# A nanobody against a Devosia YARHG domain-containing protein

We began with a nanobody that was modelled with all three CDR loops and part of its framework against a YARHG domain-containing protein from Devosia. Every structure and binding effect here was computed, and none was measured in an experiment.

The target sequence: MLRGFVLTLALLAGTGAAMANCYEGLGCDDSAYFSKPQLRQLSCQSLWEVRNMIYQQNGYCFQSDRARKVFSNAGCWINDQGAVKLNVYERKNVATIAEVEKSRGCN

The starting nanobody: QVQLVESGGGLVQAEGSLRLSCLVSGDVFLIIYMGWYRQAPGKQREFVARILFDGDTDYADSVRGRFTISKDNSKKTLYLQMGSLQPEDTAVYYCRLLAPEDYWGQGTQVTVSS

Modelled complex:
């Protein structure tokens, strides 16, 4: 009985779709490293939103009132931000954005 | 100088449709996204929909499946097609352009009667 082979093929088709956020001049948040000079051109609000779009893309369920006014929780599945899996580009980009936010005194 | 001008608001019956437009004047670089926000009386402004530079879209849960955001780069215009409108959709709708600066339109009133 070879019916077990069909189960594994179905699971492979639904992953890997590019759901990255891609920006003019910065690139895509999951496959390019954002440059500090370009990030420094963005307002504190833009930096905050770009950083949080990385978490949204990776299934984070936003908890704060501020974030829920800007981001949809549709289809989210992770309530703990520390549990959100980020690839090497996403981790670096979050860190770089946070560094620029801190150096500019963003709240 | 960048300006956002909304149009297309008005009074409509429940289950009706409206199309909002937002004309962008001036030159903008490093656009993060364009989007629509709304503010009902006595409530804080809330996210409705956004469209990223690459064409990806996102919607608030309350409007997903009923509203469609789109843009026409040649006309420098953002659209919001609103279908299956309900009284709870009554609000002032604001166009937003998030870039190095954060730009907002003046808002257009949408009123949905039962």
């Amino acid at each position: 009985m070879l019916r077990g082979f069909v189960l594994t093929l179905a699971l492979l088709a639904g992953t890997g779709a590019a759901m990255a956020n891609c920006y003019e001049g910065l690139g895509c948040d999951d496959s390019a490293y954002f440059s500090k000079p370009q990030l420094r051109q963005l307002s504190c609000q833009s930096l905050w939103e770009v950083r949080n779009m990385i978490y949204q893309q990776n299934g984070y369920c936003f908890q704060s009132d501020r974030a829920r006014k800007v981001f949809s929780n549709a289809g989210c599945w992770i309530n703990d931000q520390g549990a959100v899996k980020l690839n090497v580009y996403e981790r670096k980009n979050v860190a770089t954005i946070a560094e620029v936010e801190k150096s500019r005194g963003c709240n | 100088q960048v300006q956002l001008v909304e149009s297309g608001g008005g009074l409509v019956q429940a289950e009706g449709s409206l199309r909002l437009s937002c004309l962008v004047s001036g030159d903008v670089f490093l656009i993060i996204y364009m989007g629509w926000y709304r503010q009902a009386p006595g409530k804080q402004r809330e996210f409705v929909a956004r469209i990223l530079f690459d064409g990806d879209t996102d919607y608030a849960d309350s409007v997903r499946g009923r509203f469609t955001i789109s843009k026409d780069n040649s006309k420098k215009t953002l659209y919001l097609q609103m279908g299956s409108l309900q009284p709870e959709d009554t609000a002032v709708y604001y166009c937003r352009l998030l870039a190095p600066e954060d730009y907002w339109g003046q808002g257009t009133q949408v009123t949905v009667s039962s």

Numbering runs sequentially along each chain, with no antibody scheme. The binder's CDR1 and CDR3 lay against the target's helix around Glu49 and the stretch preceding it. CDR2 met the loop from Asn21 to Glu24 and reached Gln56, while the framework rested near Lys69 and Val70. Each substitution was made in the binder and judged against the running best.

## L30T

Leu30, in CDR1, rested against the target's Gln41. Were the binder to take on L30T, the predicted result would be a loss of binding. Threonine only grazed the target's Glu24 and Leu42, and the interface lost three hydrogen bonds elsewhere while gaining one. The shorter, more polar side chain probably covered this patch less well.

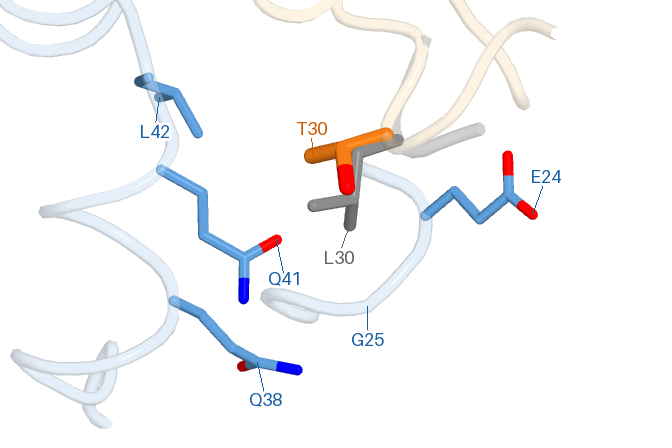
L30T, with the old side chain in gray, the new one in orange, and target residues including Glu24, Gln41 and Leu42 in blue. The close-ups each come from a single predicted structure, whose polar contacts are dashed; the description keeps to bonds found in a majority of the models.

## R50L

Arg50, in CDR2, hydrogen-bonded to the backbone of the target's Val70. On this prediction, R50L would make binding much weaker. The model could no longer place the binder reliably. Leucine's side chain cannot donate a hydrogen bond, which may explain the loss.

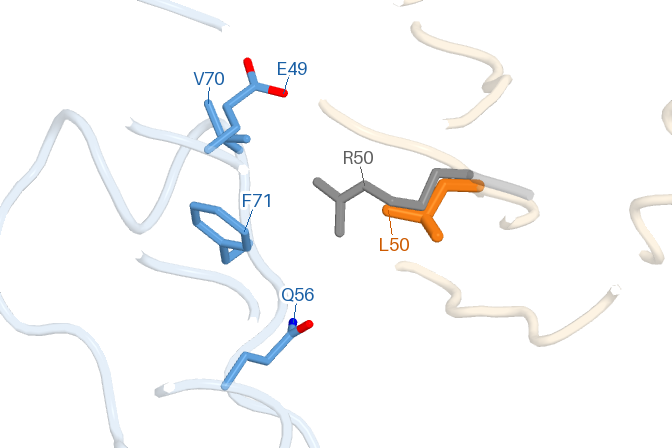
R50L beside the target's Glu49, Gln56, Val70 and Phe71.

## L30H

Back at Leu30, the neighbor of the target's Gln41, came L30H. The modelled binder ended up binding worse. Histidine merely brushed the target's Glu24 and Gly25, and hydrogen bonds to its Lys69 and Ser46 disappeared. Like threonine, it seemed a poor stand-in for a hydrophobic side chain.

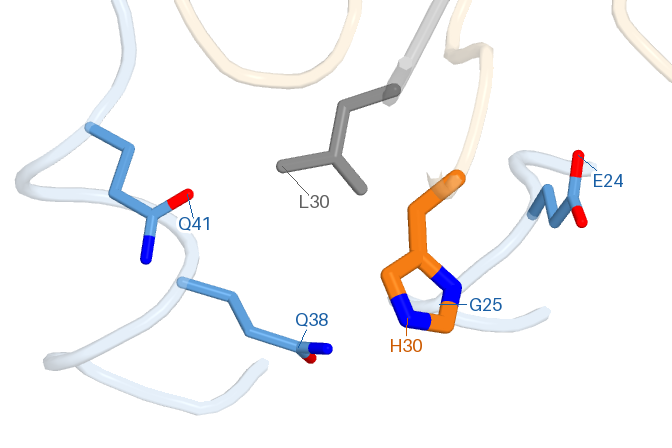
L30H beside the target's Glu24, Gly25, Gln38 and Gln41.

## Y33R

Tyr33, in CDR1, hydrogen-bonded to the target's Glu49 and lay against both that residue and Met53. In silico, the Y33R variant's affinity declined sharply relative to the running best. No dependable pose emerged. Arginine can pair with glutamate, but presumably could not replace the fit of the aromatic ring.

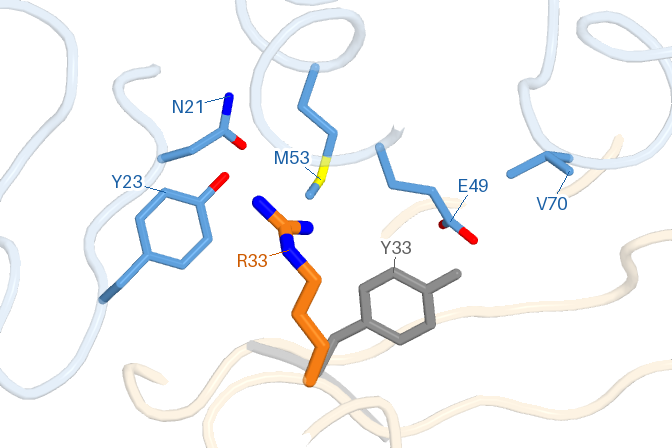
Y33R laid onto the earlier design's pose, near the target's Tyr23, Glu49 and Met53.

## R96H

Arg96, in CDR3, formed a salt bridge with the target's Glu49. R96H appeared, in the model, to impair binding severely. The binder's position became uncertain. Histidine is shorter and mostly uncharged at neutral pH, so it probably could not sustain the bridge.

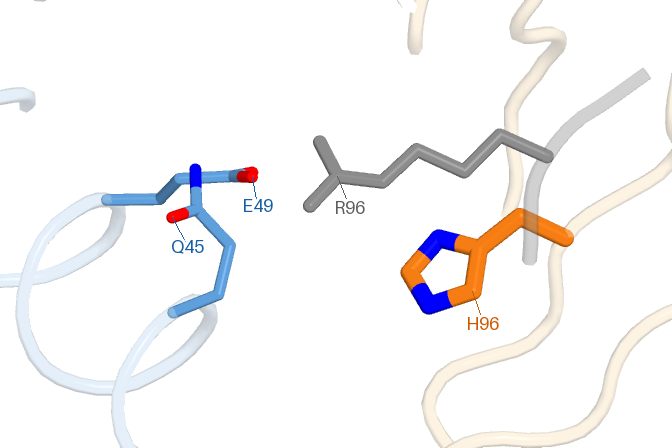
R96H beside the target's Gln45 and Glu49.

## L98R

Leu98, also in CDR3, nestled against the target's Ser46 and Glu49. The predicted effect of L98R on binding, judged against the running best, was a large reduction. No trustworthy complex resulted. Despite the nearby glutamate, a long, charged side chain may have been hard to accommodate where leucine had fitted.

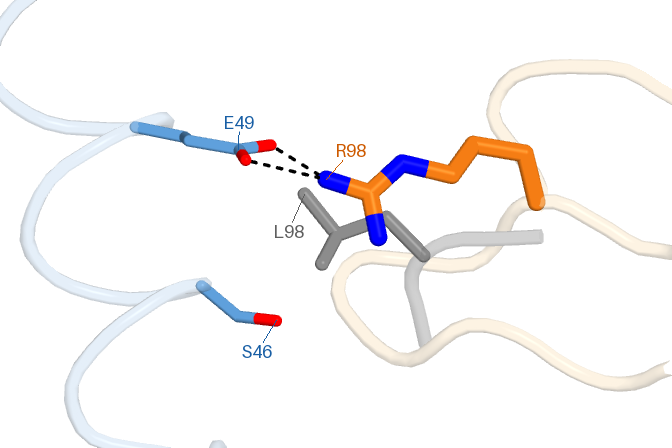
L98R beside the target's Ser46 and Glu49.

## D102Y

Asp102, in CDR3, made only glancing contact with the target's Gln45. With D102Y, the expected result was a loss of binding. Tyrosine did settle against Gln45, so the contacts did not explain the decline.

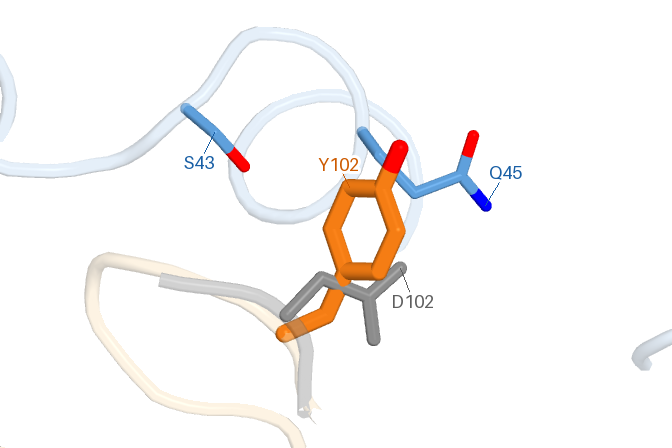
D102Y beside the target's Ser43 and Gln45.

## D56N

Asp56, in CDR2, just skimmed the target's Met19 and Ala20. On this prediction, D56N would make binding stronger. Asparagine lay against Met19, and the binder's Phe53 gained contact with the target's Tyr23. Removing a charge while keeping the size plausibly let the loop sit closer to these nonpolar residues. This design became the running best.

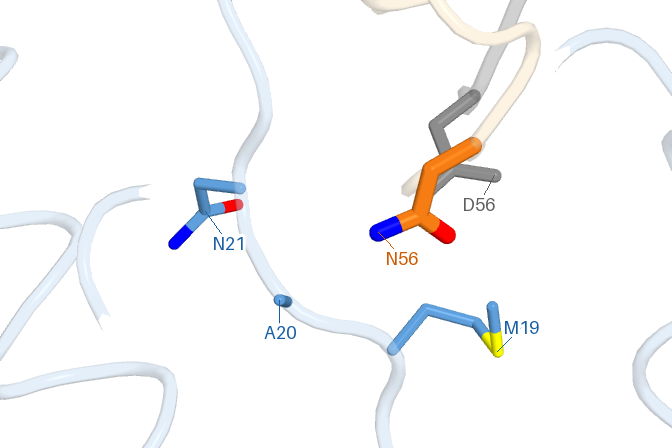
D56N beside the target's Met19, Ala20 and Asn21.

## D54S

Asp54, in CDR2, touched the target's Cys22. As for D54S, the modelled binder ended up binding about as well as before. Serine kept that contact and added a hydrogen bond between the two backbones, while the binder's Gln44 lost its packing with the target's Lys69. The acidic group seemed dispensable, but with no clear gain, Asp54 stayed.

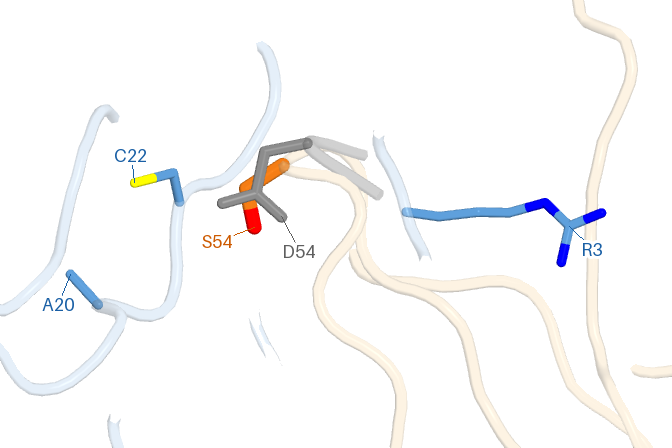
D54S beside the target's Arg3, Ala20 and Cys22.

## R96N

R96N replaced the arginine that formed the salt bridge to the target's Glu49. In silico, affinity declined relative to the running best. Asparagine found no lasting partner, and the binder's Pro100 came away from the target's Leu42, although hydrogen bonds to its Cys22 and Ser72 appeared. As with histidine, the likely cost was arginine's reach and charge.

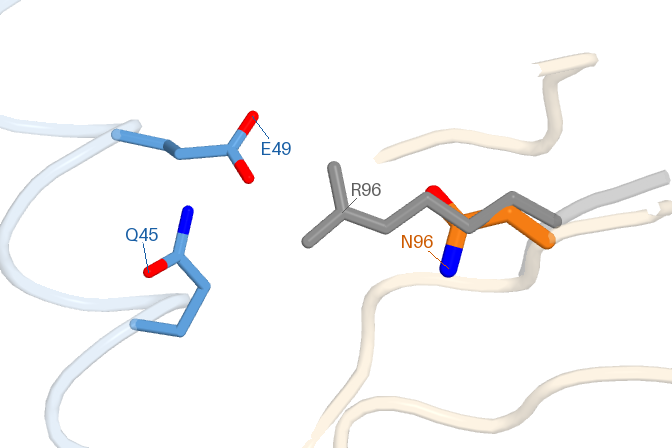
R96N beside the target's Gln45 and Glu49.

## I32R

Ile32, in CDR1, sat among the target's Tyr23, Leu42 and Val50. I32R appeared to impair predicted binding drastically. The model settled on no convincing arrangement. Those neighbors form a hydrophobic patch, where burying a charge would probably be costly.

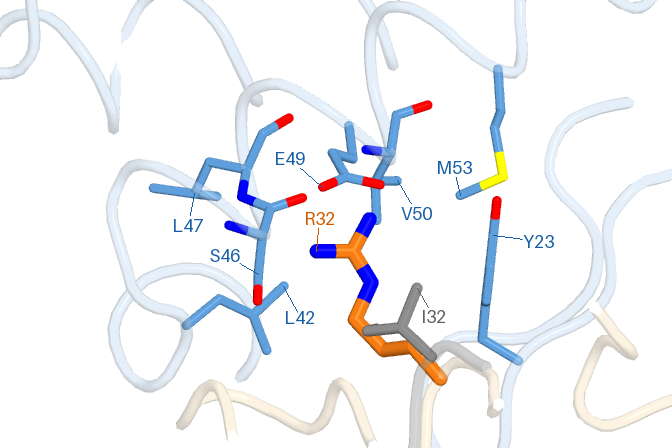
I32R laid onto the earlier design's pose, near the target's Tyr23, Leu42 and Val50.

## Y33K

Y33K put lysine where tyrosine had met the target's Glu49 and Met53. The computed effect on binding, judged against the running best, was a large reduction. The pose was again unreliable, suggesting that a flexible, positive side chain could not substitute for the ring, even beside a glutamate.

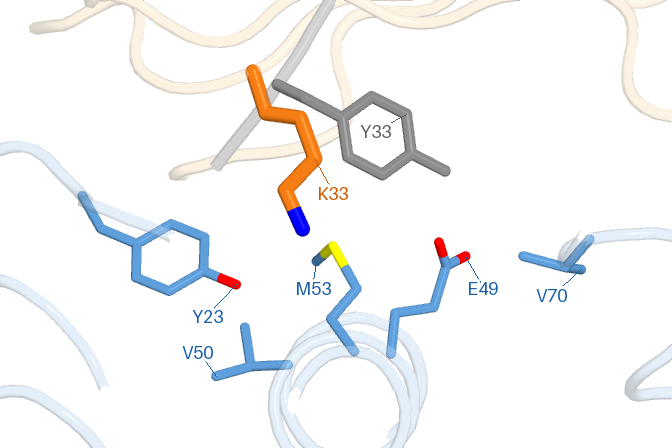
Y33K laid onto the earlier design's pose, near the target's Glu49, Val50 and Met53.

## P100A

Pro100, in CDR3, leaned on the target's Leu42 and shared a main-chain hydrogen bond with its Ser43. Were the binder to take on P100A, the predicted result would be an improvement in binding. Alanine kept the bond but gave up the Leu42 contact. Elsewhere, the binder's Phe29 met the target's Gln41, and Asp54 hydrogen-bonded to the backbone of the target's Cys22. Removing proline's rigid ring may have let the binder seat itself better. The running best now carried D56N/P100A.

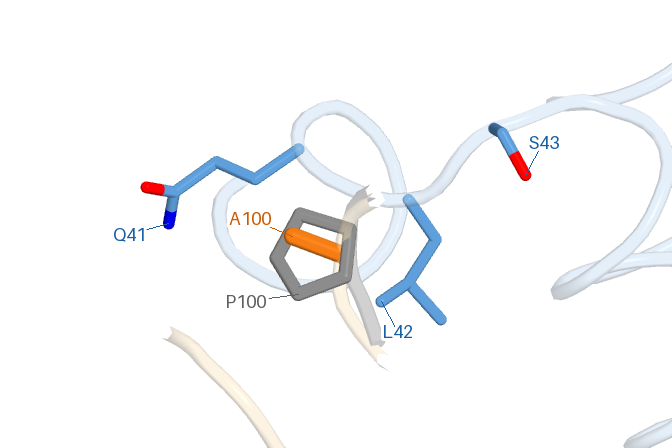
P100A beside the target's Gln41, Leu42 and Ser43.

## L30F

By now Leu30 touched the target's Gln41 and Leu42, and its backbone hydrogen-bonded to the target's Glu24. On this prediction, L30F would make binding no different. Phenylalanine spread across the target's Leu26, Gln38, Gln41 and Leu42, but the bonds from binder positions 30 and 31 to Glu24 were gone. Broader hydrophobic contact, which threonine and histidine had not supplied, perhaps offset that loss. Leu30 was retained.

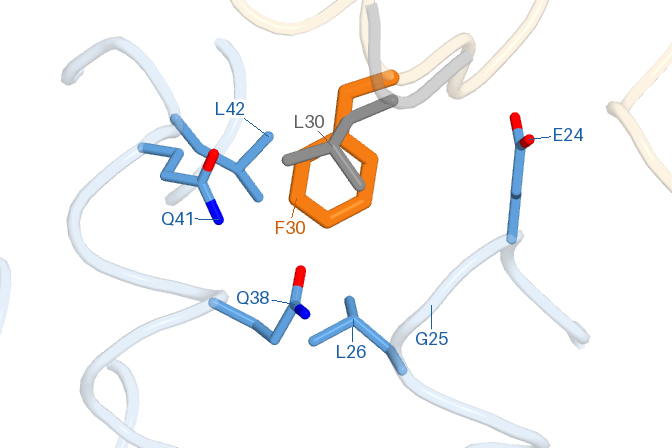
L30F beside the target's Glu24, Leu26, Gln38, Gln41 and Leu42.

## D58G

Asp58, in CDR2, hydrogen-bonded to the target's Gln56. With D58G, the modelled binder ended up binding worse. Glycine made no consistent contact, and the binder's Asn56 lost a hydrogen bond to the backbone of the target's Ala20. Losing the side chain's hydrogen-bond acceptor was the likely cause.

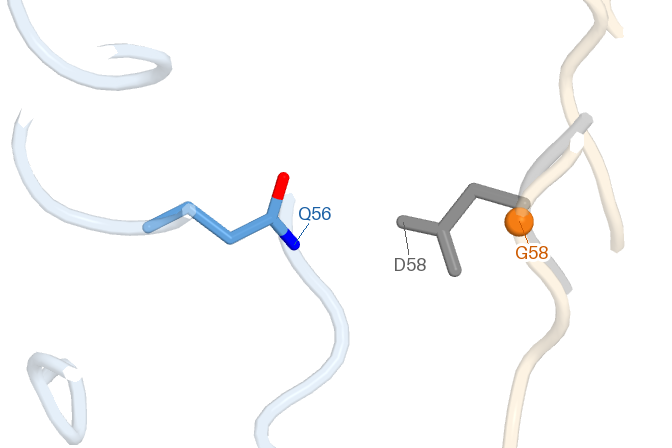
D58G beside the target's Gln56.

## Y33H

Y33H exchanged one ring for another at the tyrosine that touched the target's Glu49 and Met53. In silico, affinity fell far below that of the running best. Histidine still hydrogen-bonded to Glu49 and touched Met53, but no longer packed against Glu49, and contacts with the target's Glu24, Leu42 and Lys69 were lost elsewhere. Taken with arginine and lysine, this suggested that tyrosine's size and shape mattered beyond its hydrogen bond.

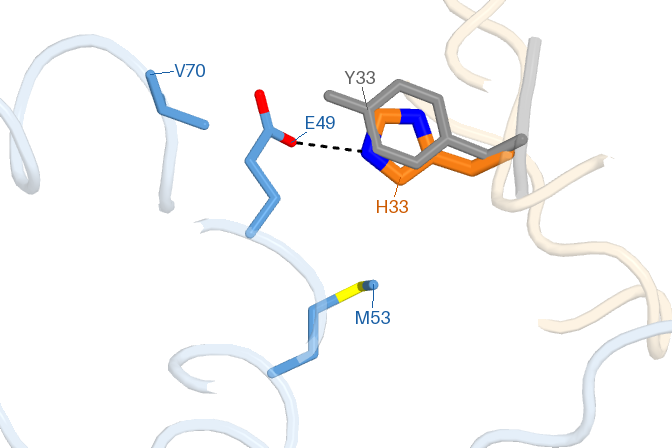
Y33H beside the target's Glu49, Met53 and Val70.

## F29S

Phe29, in CDR1, lay against the target's Gln41. F29S appeared to have essentially no effect on predicted binding. Serine only grazed the target's Glu24, so the ring's contact probably contributed little. The running best kept Phe29.

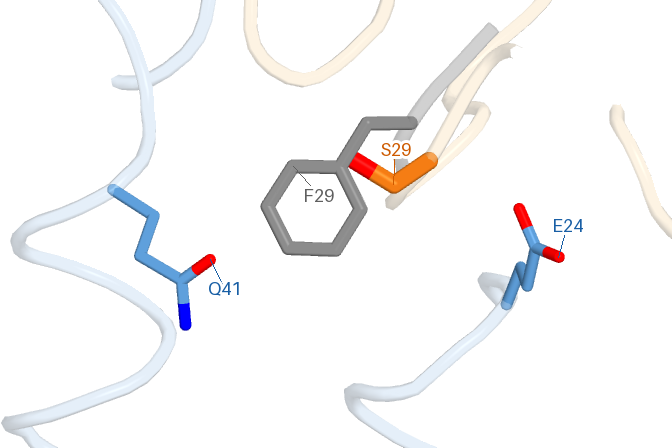
F29S beside the target's Glu24 and Gln41.

## D58A

D58A replaced the aspartate that hydrogen-bonded to the target's Gln56. The computed effect on binding, judged against the running best, was a reduction. Alanine held no stable contact. The binder's Arg50 switched from the target's Val70 to Gln56, and Phe47 met the target's Ser72, while CDR2 lost a contact with its Tyr23 and a hydrogen bond to Cys22. Since alanine and glycine both fell short, the missing carboxylate seemed a likelier cause than glycine's flexibility.

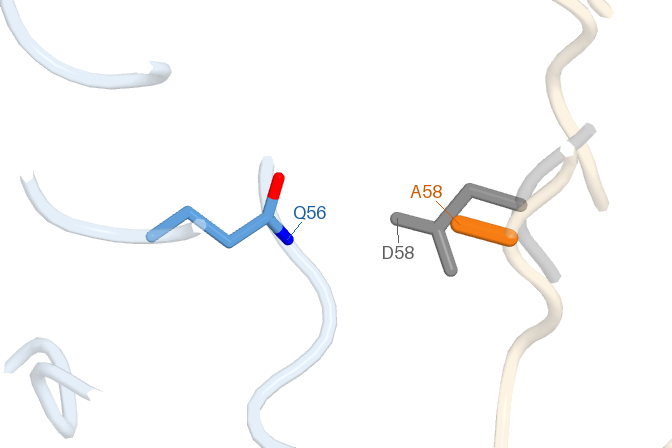
D58A beside the target's Gln56.

## D56N/P100A

The best design overall carried D56N/P100A. It had a confidently modelled interface and was predicted to bind far better than the start.

Its sequence: QVQLVESGGGLVQAEGSLRLSCLVSGDVFLIIYMGWYRQAPGKQREFVARILFDGNTDYADSVRGRFTISKDNSKKTLYLQMGSLQPEDTAVYYCRLLAAEDYWGQGTQVTVSS

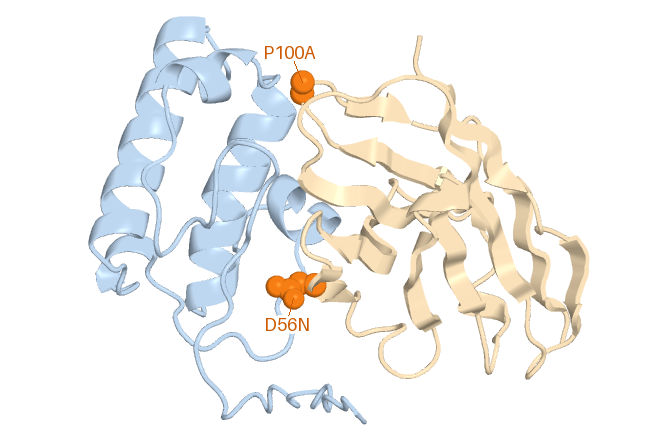
The whole final complex, with the target in pale blue, the binder in pale orange, and the side chains that differ from the start as orange spheres.

So what did this target want? The predictions favored a close fit around its Glu49, with the binder's Tyr33 supplying a large ring and a hydrogen bond, Arg96 a salt bridge, and Leu98 nonpolar packing. They also favored a hydrophobic Ile32 against the target's Tyr23, Leu42 and Val50, and leucine or phenylalanine at binder position 30. In CDR2, they favored the hydrogen-bonding side chains of Arg50 and Asp58, facing the target's Val70 backbone and Gln56.

The predicted gains came from modest changes, a neutral amide at binder position 56 and alanine in place of proline at 100, while positions 29 and 54 tolerated serine. The predictions argued against positive charges at binder positions 32, 33 and 98, against shortening Tyr33, Arg50, Asp58 or Arg96, and against assuming that an added contact, like that of Tyr102, means tighter binding.